# A Nanobody on a DUF4143 Domain: A Case Study in Side-Chain Recognition

The target is a DUF4143 domain-containing protein from Bacteroidales; the sequence shown may be one domain of it.

Target sequence: MLLENLVAIQLFRIYGHDFDNGRVFFYHDGYEVDFYIPDDELAIQVSCSLRDEETRKRETEALQKLPHRLSCRRRLILTYDEEETISDKHGTIEVLPVWKWLLEVTQ

Starting nanobody, numbered sequentially along the chain: EVQLVESGGGQVETGGSLRLSCQASGSISDFILVAWFRQRPGKEREFVATIIIFNGPTTYGSSVKGRFTISRDNAKSTVYLQMNSLKPEDTAVYYCYALSLEEDSWGQGTQVTVSS

Here is the predicted structure of the unmutated complex.
């Protein structure tokens, strides 16, 4: 199972089973953010690993650009096993293992 | 609907060992993860350990790391929590939790009591 699919399924469980409500979005305009949830001002990137520097740069920079277009209260990168806090001028980006996020959102 | 049944709780002296079992009514290979939580007297439920079923690592709460081991037996549809070097502060009701793509489930809990 692709990690992105797992995350998408859980977001639909939390925010709704029906896309008619417009609760979970892809952002795609020059850069990509995998999920944006307007109700919680939550942006999520999904990446198996950030150990590759090109991948790290792409995923992080997208979350640094997004606050110029959309309100962001929380910005996440979900990974297989990496955990980190990245500070920037908009606050923090949290890097979490997907298992930790899954337990957080199901409680 | 998946049902989870914990067993293996009981009373043990400080320094002793117990093995908890969580048996699922269906195959555990369909789960995303299985976790153990516990609720100590007068405290909120807290994370103990998890195993990512799909090829995943195991992870432990800081208070149990090095003493507890989570494992699985797919053929028996069972997840285990081996608890060694038990302390009085490990006294709690232990709950099995399973997450699948469609739903989550809790077991009924099993009491562990560690005497001085």
């Amino acid at each position: 199972m692709l990690l992105e699919n797992l995350v998408a399924i859980q977001l639909f469980r939390i925010y709704g089973h029906d896309f008619d409500n417009g609760r979970v979005f892809f952002y795609h305009d020059g850069y990509e953010v995998d999920f944006y949830i307007p109700d919680d001002e939550l942006a999520i990137q999904v990446s198996c690993s950030l150990r590759d520097e090109e991948t790290r740069k792409r995923e992080t920079e997208a979350l640094q650009k997004l606050p110029h277009r959309l309100s962001c209260r929380r910005r996440l990168i979900l990974t297989y096993d990496e955990e980190e806090t990245i500070s920037d001028k908009h606050g923090t980006i949290e890097v979490l293992p997907v298992w930790k996020w899954l337990l957080e959102v199901t409680q | 609907e998946v049902q989870l049944v914990e067993s293996g709780g009981g009373q043990v002296e400080t320094g002793g060992s117990l093995r908890l079992s969580c048996q699922a009514s269906g195959s555990i290979s369909d789960f995303i993860l299985v976790a153990w939580f516990r609720q100590r007297p007068g405290k909120e439920r807290e994370f103990v350990a998890t195993i990512i079923i799909f090829n995943g690592p195991t992870t432990y709460g800081s208070s149990v790391k090095g003493r507890f081991t989570i494992s699985r037996d797919n053929a028996k549809s069972t997840v285990y929590l081996q608890m060694n070097s038990l302390k009085p502060e490990d006294t709690a009701v232990y709950y099995c939790y399973a997450l699948s793509l469609e739903e989550d489930s809790w077991g009924q809990g099993t009491q562990v009591t560690v005497s001085s």

Every structure and every verdict on binding here comes from computation; none has been measured at the bench.

## CDR2 floor and CDR1 center

The first design carries T50L + E103G. In the starting nanobody, which is the first reference, Thr50 in CDR2 lies against the target's Trp99, a helix residue, while Glu103 in CDR3 only grazes the target's Arg13. The edited design is predicted to bind worse, so the reference stands. The model gives no reliable placement for either new side chain. Removing the negative charge of Glu103 near a positive arginine may contribute, but the two edits are not separated.

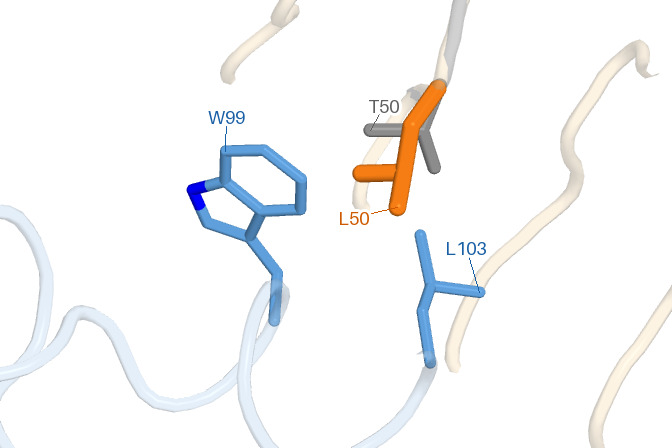
Close-up of T50L near the target's Trp99 and Leu103, with the old side chain in gray, the new one in orange and target residues in blue, the edited design being overlaid on the reference pose. Only one of the repeated predictions is pictured each time, with dashes for its possible hydrogen bonds; the text follows the consensus of the predictions, so the two can differ.

The next design changes one CDR1 residue, I32L. Ile32 rests against the target's Leu6, on a helix near the start of the chain. This design scores below the reference, which is kept. Leucine and isoleucine are both nonpolar and equal in size, differing only in where the side chain branches. With no dependable pose for Leu32, the contacts do not explain the result.

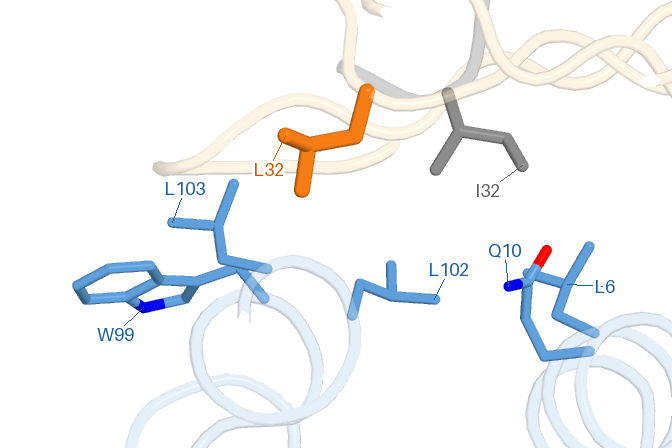
Close-up of I32L, with the target's Leu6, Gln10, Trp99, Leu102 and Leu103 drawn.

A triple edit follows: I52F + F54E + L101V. In the reference, Ile52 of CDR2 lies against the target's Trp99, Phe54 at the tip of the same loop just brushes the target's Met1, and Leu101 of CDR3 sits on the target's Met1 and Ile9. Together the edits are predicted to destabilize the complex, and none is carried forward. No trustworthy contacts are modelled for the new residues. Three changes at once leave the cause open.

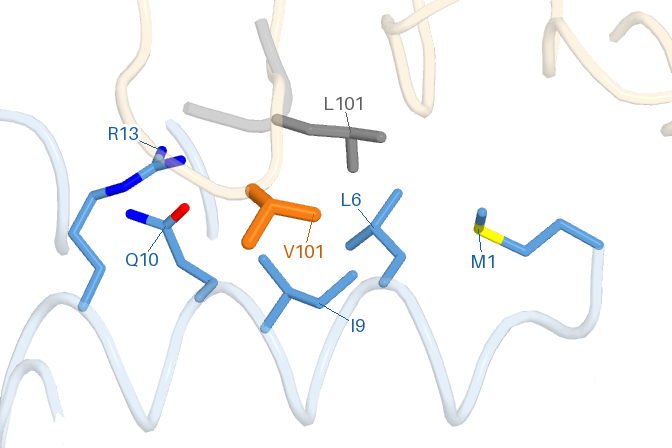
Close-up of L101V, with the target's Met1, Leu6, Ile9, Gln10 and Arg13 drawn.

I32N returns to the CDR1 position whose isoleucine touches the target's Leu6. The design is predicted to bind more weakly than the reference, which remains in place. The position of Asn32 is not predicted with confidence. A likely reason is polarity: an amide is a poor match for the nonpolar surface of the target's Leu6.

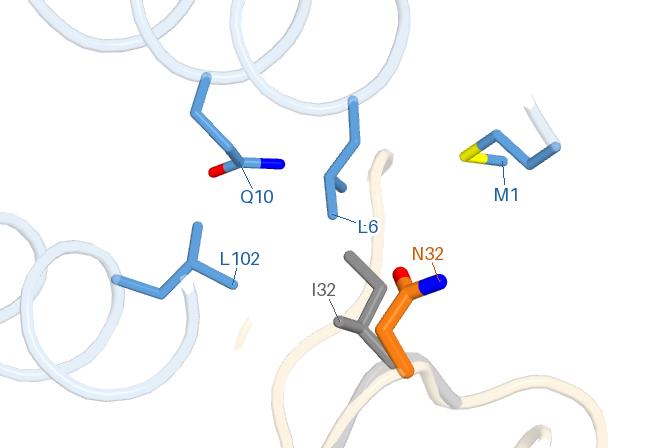
Close-up of I32N, overlaid on the reference pose, with the target's Met1, Leu6, Gln10 and Leu102 drawn.

The following design combines F54L + S100V + L101I. Phe54 skims the target's Met1, Ser100 in CDR3 comes only lightly near the target's Gln10 and Arg13, and Leu101 covers the target's Met1 and Ile9. The combination scores below the reference, and all three edits are dropped. Again the new side chains have no settled placement. The replacements are all nonpolar, and the contacts do not show which of them matters.

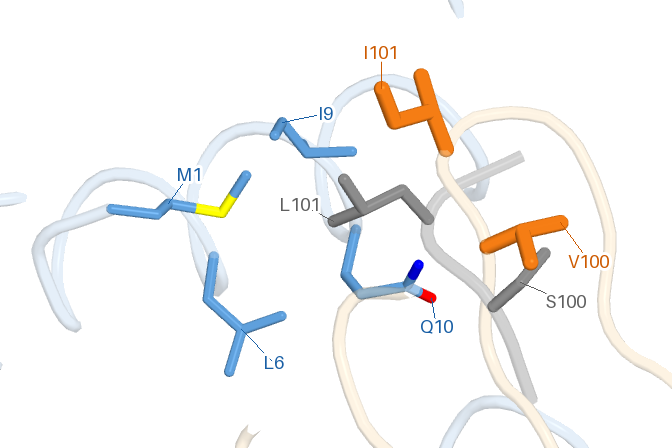
Close-up of L101I and S100V, with the target's Met1, Leu6, Ile9 and Gln10 drawn.

## CDR2 tip and the leucine-rich helix

N55D is a single edit in CDR2. Asn55 makes no lasting contact with the target in the reference. The design is nevertheless predicted to bind worse, and asparagine is retained. The edit adds a negative charge at nearly constant size, but no dependable pose shows what that charge meets. The cause stays unexplained.

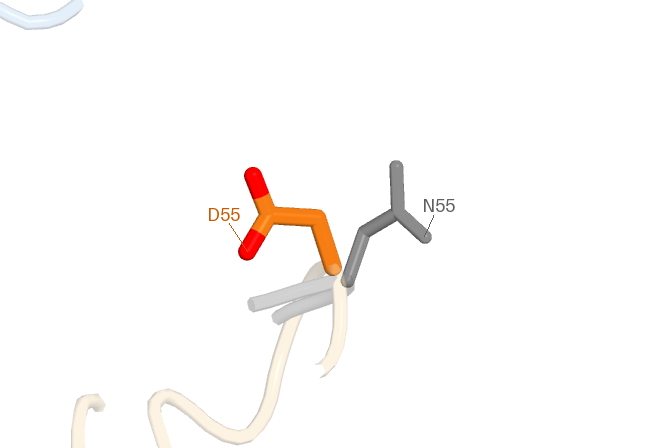
Close-up of N55D, overlaid on the reference pose, with no target residue close enough to be drawn.

L33K + E102S pairs a CDR1 edit with one in CDR3. Leu33 nestles among the target's Trp99, Leu102 and Leu103, all on its C-terminal helix; Glu102 comes only marginally close to the target's Arg13. The pair is predicted to bind more weakly, leaving the reference unchanged. Neither new residue is placed reliably. A positive charge at position 33 would probably sit badly among such nonpolar neighbors, though the serine edit may also play a part.

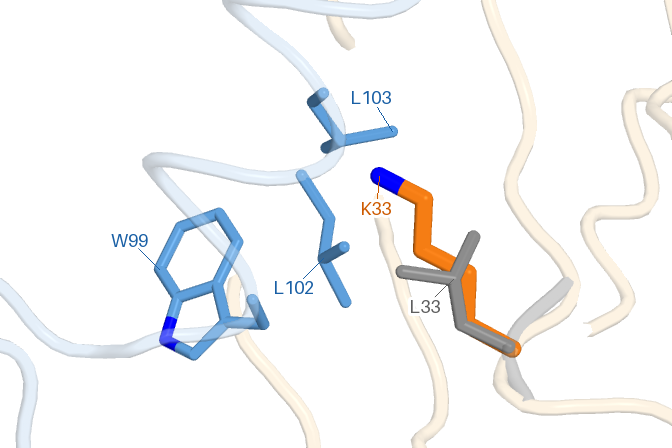
Close-up of L33K, overlaid on the reference pose, with the target's Trp99, Leu102 and Leu103 drawn.

The next design carries L33Y + Y97F + L101F. Leu33 has the contacts just described. Tyr97 in CDR3 lies on the target's Leu103 and hydrogen-bonds to the target's Thr106, while Leu101 touches the target's Met1 and Ile9. This design is predicted to destabilize the complex relative to the reference, which is kept. The model does not settle on positions for the three aromatic side chains. One plausible factor is that phenylalanine lacks the hydroxyl of Tyr97 and cannot replace its side-chain hydrogen bond; the other two edits may matter as well.

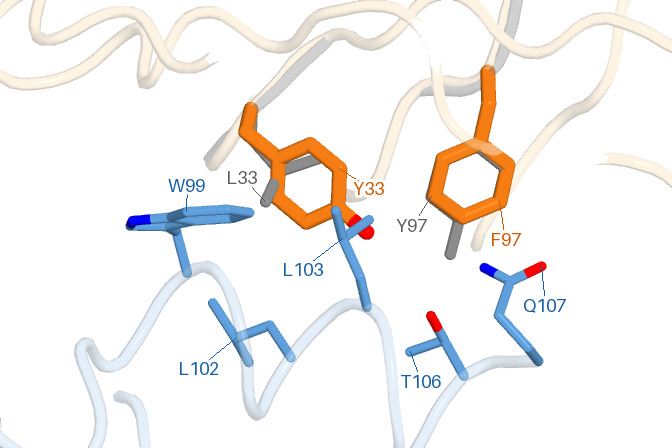
Close-up of L33Y and Y97F, overlaid on the reference pose, with the target's Trp99, Leu102, Leu103, Thr106 and Gln107 drawn.

I32E + F54E puts an acidic residue in both CDR1 and CDR2. Ile32 rests on the target's Leu6, and Phe54 grazes the target's Met1. The double edit scores below the reference and is not carried forward. No firm contacts are predicted for either glutamate. A charge at position 32 probably suits the nonpolar Leu6 of the target poorly, but this pair cannot apportion the loss.

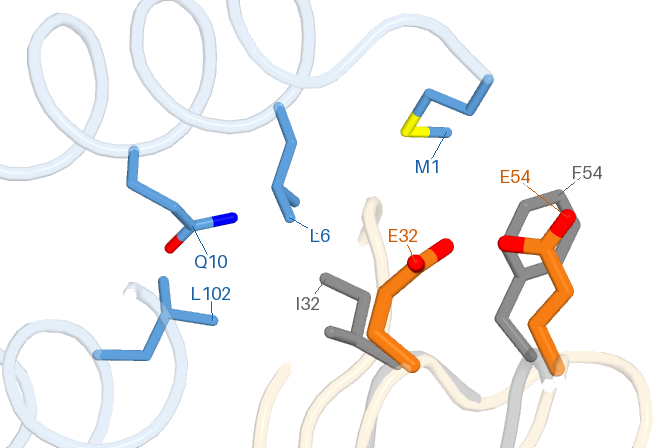
Close-up of I32E and F54E, overlaid on the reference pose, with the target's Met1, Leu6, Gln10 and Leu102 drawn.

## The Arg13 corner

I32D + F54E + D104Q extends the edits to the end of CDR3. Besides the contacts of Ile32 with the target's Leu6 and of Phe54 with its Met1, the reference has a salt bridge from Asp104 to the target's Arg13. The triple edit is predicted to bind worse, so the reference persists. The new side chains have no dependable pose. Glutamine is uncharged and cannot form that salt bridge, a likely contributor, though not an isolated one.

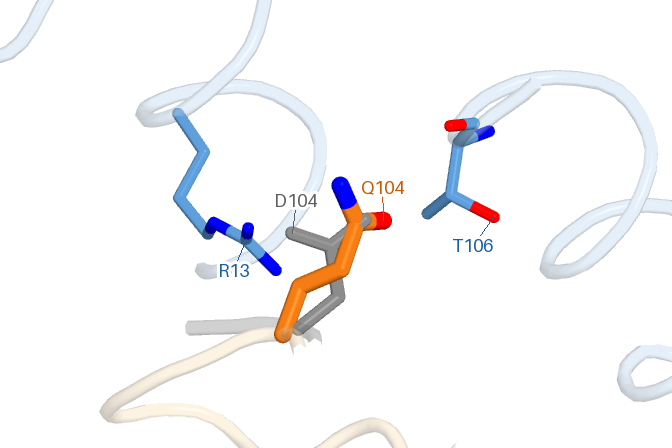
Close-up of D104Q, overlaid on the reference pose, with the target's Arg13 and Thr106 drawn.

Three CDR3 edits come together in Y97S + E102D + D104Y. Tyr97 covers the target's Leu103 and hydrogen-bonds to its Thr106; Glu102 passes near the target's Arg13, and Asp104 forms the salt bridge with that arginine. The design is predicted to bind more weakly, and the original three residues stay. None of the replacements is confidently placed. Tyrosine at 104 brings no negative charge to answer Arg13, which may account for part of the loss.

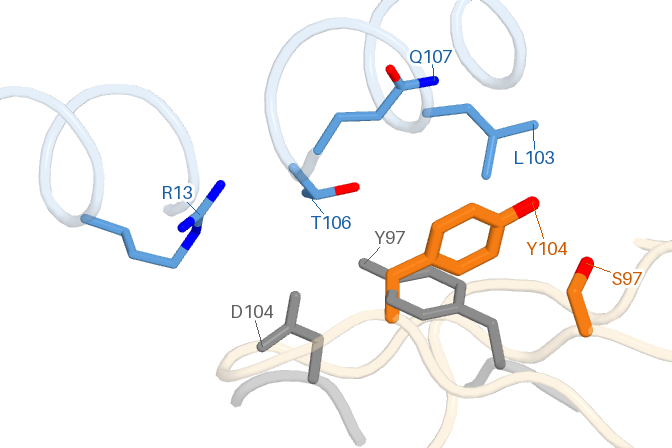
Close-up of D104Y and Y97S, with the target's Arg13, Leu103, Thr106 and Gln107 drawn.

## CDR2 tip and the Leu6–Ile9 surface

F54E is made alone. Phe54 is an aromatic residue at the CDR2 tip that makes only slight contact with the target's Met1. The design scores below the reference, and phenylalanine is retained. Because Glu54 has no reliable pose and the lost contact is small, the contacts do not account for the drop.

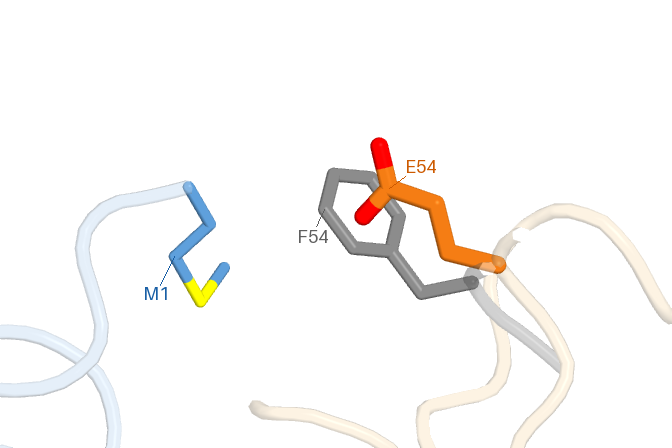
Close-up of F54E, overlaid on the reference pose, with the target's Met1 drawn.

The next design joins I32L + I52F + L101V. In the reference, Ile32 touches the target's Leu6, Ile52 its Trp99, and Leu101 its Met1 and Ile9. This combination is predicted to bind better, and all three edits enter the new reference. The binder shifts its pose. Leu32 meets the target's Leu6 and Ile9, Val101 keeps Ile9, and Phe52 reaches Leu3, Leu6 and the loop residue Tyr80. Elsewhere, Phe37 gains Trp99, while Pro57 and Thr59 gain Tyr80; Leu33 and Phe47 lose Leu103, and Thr50 loses its firm contact with Trp99. The larger, aromatic Phe52 may help by covering more of the nonpolar surface, but the gain belongs to the combination.

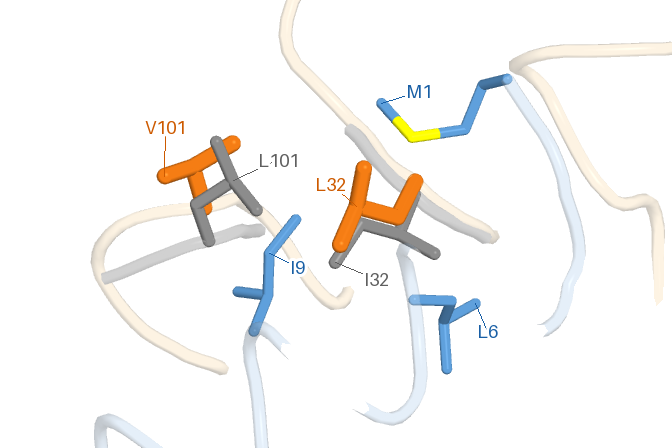
Close-up of I32L and L101V, with the old binder overlaid on the new pose and the target's Met1, Leu6 and Ile9 drawn.

L33V + T50R starts from this updated reference. Leu33 lies against the target's Leu6 and Leu102, and Thr50 only skirts the target's Trp99. The pair is predicted to bind much worse, and neither edit is kept. Both new side chains lack a trustworthy placement. Arginine brings bulk and charge to a spot held by a small, neutral residue, a possible reason; the shorter valine may add to the loss.

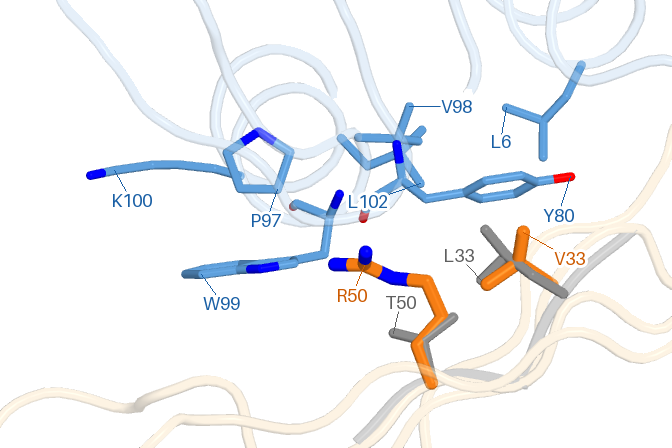
Close-up of T50R and L33V, overlaid on the reference pose, with the target's Leu6, Tyr80, Pro97, Val98, Trp99, Lys100 and Leu102 drawn.

T50A + F52V stays on the CDR2 floor. Thr50 makes its slight contact with the target's Trp99, while Phe52 spans the target's Leu3, Leu6 and Tyr80. The design is predicted to destabilize the complex, so Thr50 and Phe52 remain. The pose shifts again: Val52 turns to the target's Trp99, and Ala50 has no lasting contact. Leu33 and Phe47 gain the target's Leu103 and Asn55 gains its Tyr80, but Leu32 loses Ile9, Phe37 loses Trp99 and Pro57 loses Tyr80. Valine is probably too small to cover what Phe52 covers, although the alanine edit is not ruled out.

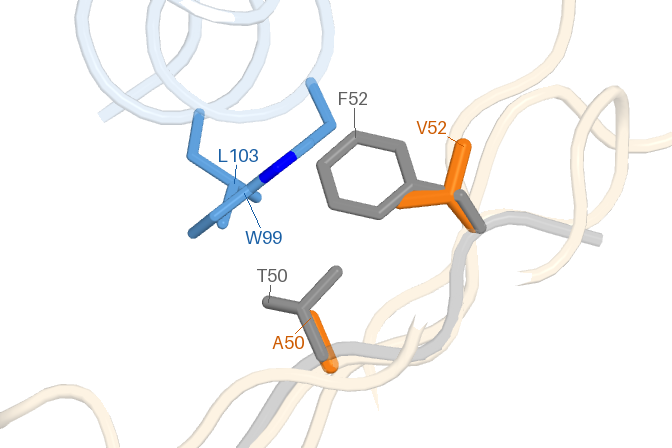
Close-up of F52V and T50A, with the old binder overlaid on the new pose and the target's Trp99 and Leu103 drawn.

F54E + V101L revisits two positions against the new background. Phe54 lies on the target's Met1 and Leu2, and Val101 on its Ile9. The design scores level with the reference, which is left as it is, with Phe54 and Val101. The side chain of Glu54 hydrogen-bonds to the backbone of the target's Met1 and still touches that residue; Leu101 keeps Ile9. The new hydrogen bond may offset the lost contact with Leu2, though the paired edit prevents a firm reading.

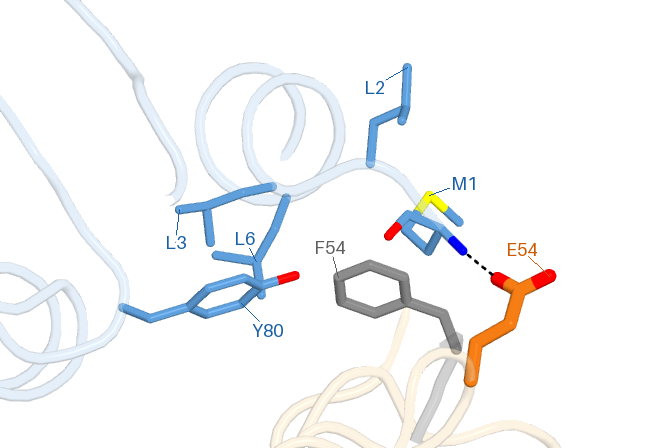
Close-up of F54E, with the target's Met1, Leu2, Leu3, Leu6 and Tyr80 drawn.

## The polar edge at Gln10 and Thr106

N55D + L99R couples CDR2 with CDR3. In the reference, Asn55 hydrogen-bonds to the target's Tyr80, and Leu99 lies against the target's Leu6, Gln10 and Leu102. The pair is predicted to bind more tightly, and both edits are carried forward. The Arg99 side chain hydrogen-bonds to the target's Gln10 and Thr106 and to the backbone of its Leu102, which it also touches. Asp55 makes only light contact with the target's Met1 and Tyr80. Tyr97 gains Leu103, the backbone of Ser100 hydrogen-bonds to Gln10, and Trp106 loses Leu103. Arginine's capacity for several hydrogen bonds probably outweighs its closeness to the like-charged Arg13 of the target, but the share due to Asp55 is unknown.

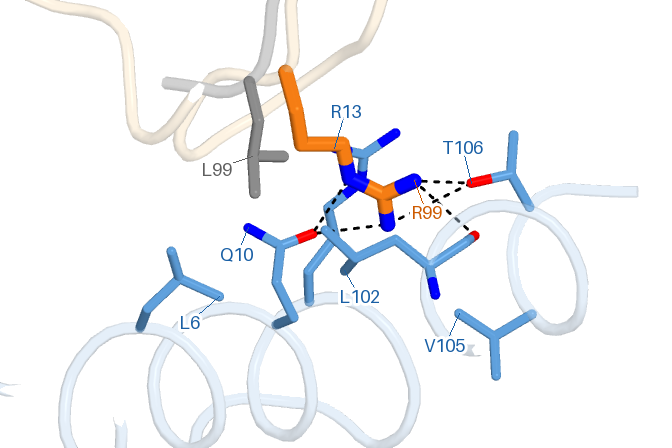
Close-up of L99R, with the target's Leu6, Gln10, Arg13, Leu102, Val105 and Thr106 drawn.

## The Tyr80 side of CDR2

F54I + T59I places isoleucine at two CDR2 positions. Phe54 covers the target's Met1, and Thr59 lies beside the target's Tyr80 and Asp81. The design scores far below the reference, which keeps both original residues. Neither isoleucine has a dependable pose. Replacing polar Thr59 with a nonpolar residue next to the charged Asp81 may be unfavorable, yet the loss of the aromatic ring at 54 could matter equally.

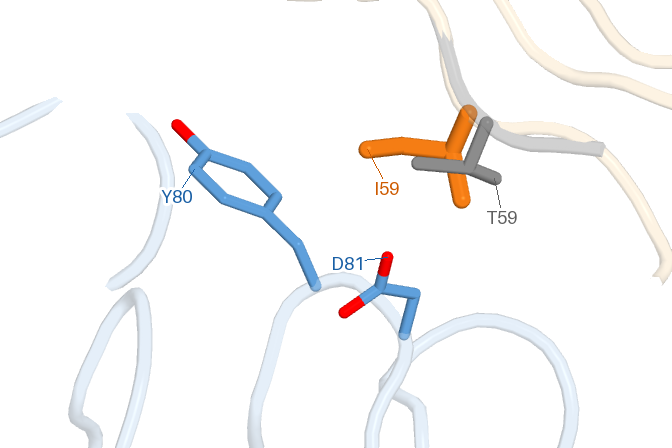
Close-up of T59I, with the target's Tyr80 and Asp81 drawn.

P57V is a single CDR2 edit. Pro57 rests against the target's Tyr80. The design is predicted to bind far better, and valine joins the reference. Val57 keeps the contact with Tyr80; nearby, Phe52 gains the target's Leu3, and Phe54 gains its Leu2 and Leu3. Since valine lacks proline's rigid ring, the loop may adapt more easily, letting the two phenylalanines settle on this nonpolar surface.

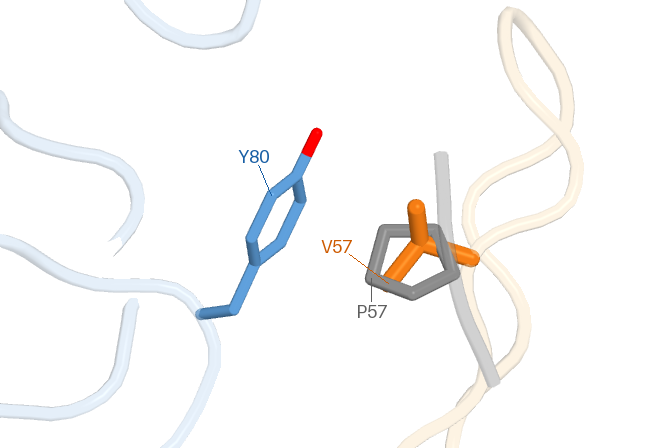
Close-up of P57V, with the target's Tyr80 drawn.

This last reference is the best design overall. It carries I32L + I52F + N55D + P57V + L99R + L101V and is predicted to bind far better than the starting nanobody.

Best design: EVQLVESGGGQVETGGSLRLSCQASGSISDFLLVAWFRQRPGKEREFVATIFIFDGVTTYGSSVKGRFTISRDNAKSTVYLQMNSLKPEDTAVYYCYARSVEEDSWGQGTQVTVSS

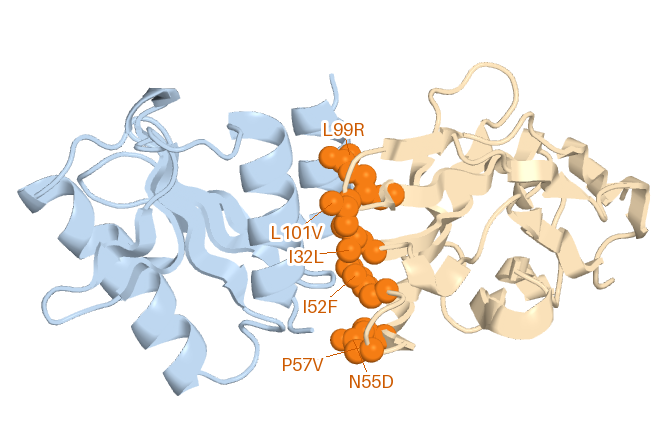
The whole complex, with the target in pale blue, the binder in pale orange, and side chains that differ from the start shown as orange spheres.

## What this target wants from a binder

The predictions favor a nonpolar center with polar contacts at its edge. At position 32, they favor leucine alongside Phe52 and Val101, where it meets the target's Leu6 and Ile9. I32L alone scores lower in the starting design, so its value depends on context; asparagine alone also scores lower, as do the acidic residues in combinations. Leu33 is best left in place: lysine, tyrosine and valine all appear in weaker designs, though never alone.

In CDR2, a large aromatic residue at 52 is favored for the target's Leu3, Leu6 and Tyr80. Phe54 is the safer choice at the tip, although glutamate matches it in one paired design after scoring lower alone. Valine at 57 has the clearest support, because it is tested by itself. Small, neutral Thr50 and polar Thr59 are worth keeping; their replacements fare worse, but always with partners.

In CDR3, Arg99 suits the target's Gln10 and Thr106, while Asp104 answers the positive charge of Arg13. Arg99 is tested only with Asp55, and aspartate at 55 scores lower alone in the starting design, so neither deserves separate credit. Tyr97 should keep both its ring and its hydroxyl, as far as combined edits can show. At 101, a modest nonpolar residue suits the target's Ile9, with valine and leucine both compatible with strong predicted binding.

What to avoid, on these predictions, is charge facing the target's Leu6 or its Trp99–Leu103 stretch, loss of the acidic partner to Arg13, and a small side chain where Phe52 lies. Above all, an edit is best judged in its setting: the same substitution can score differently once its neighbors and the pose have changed.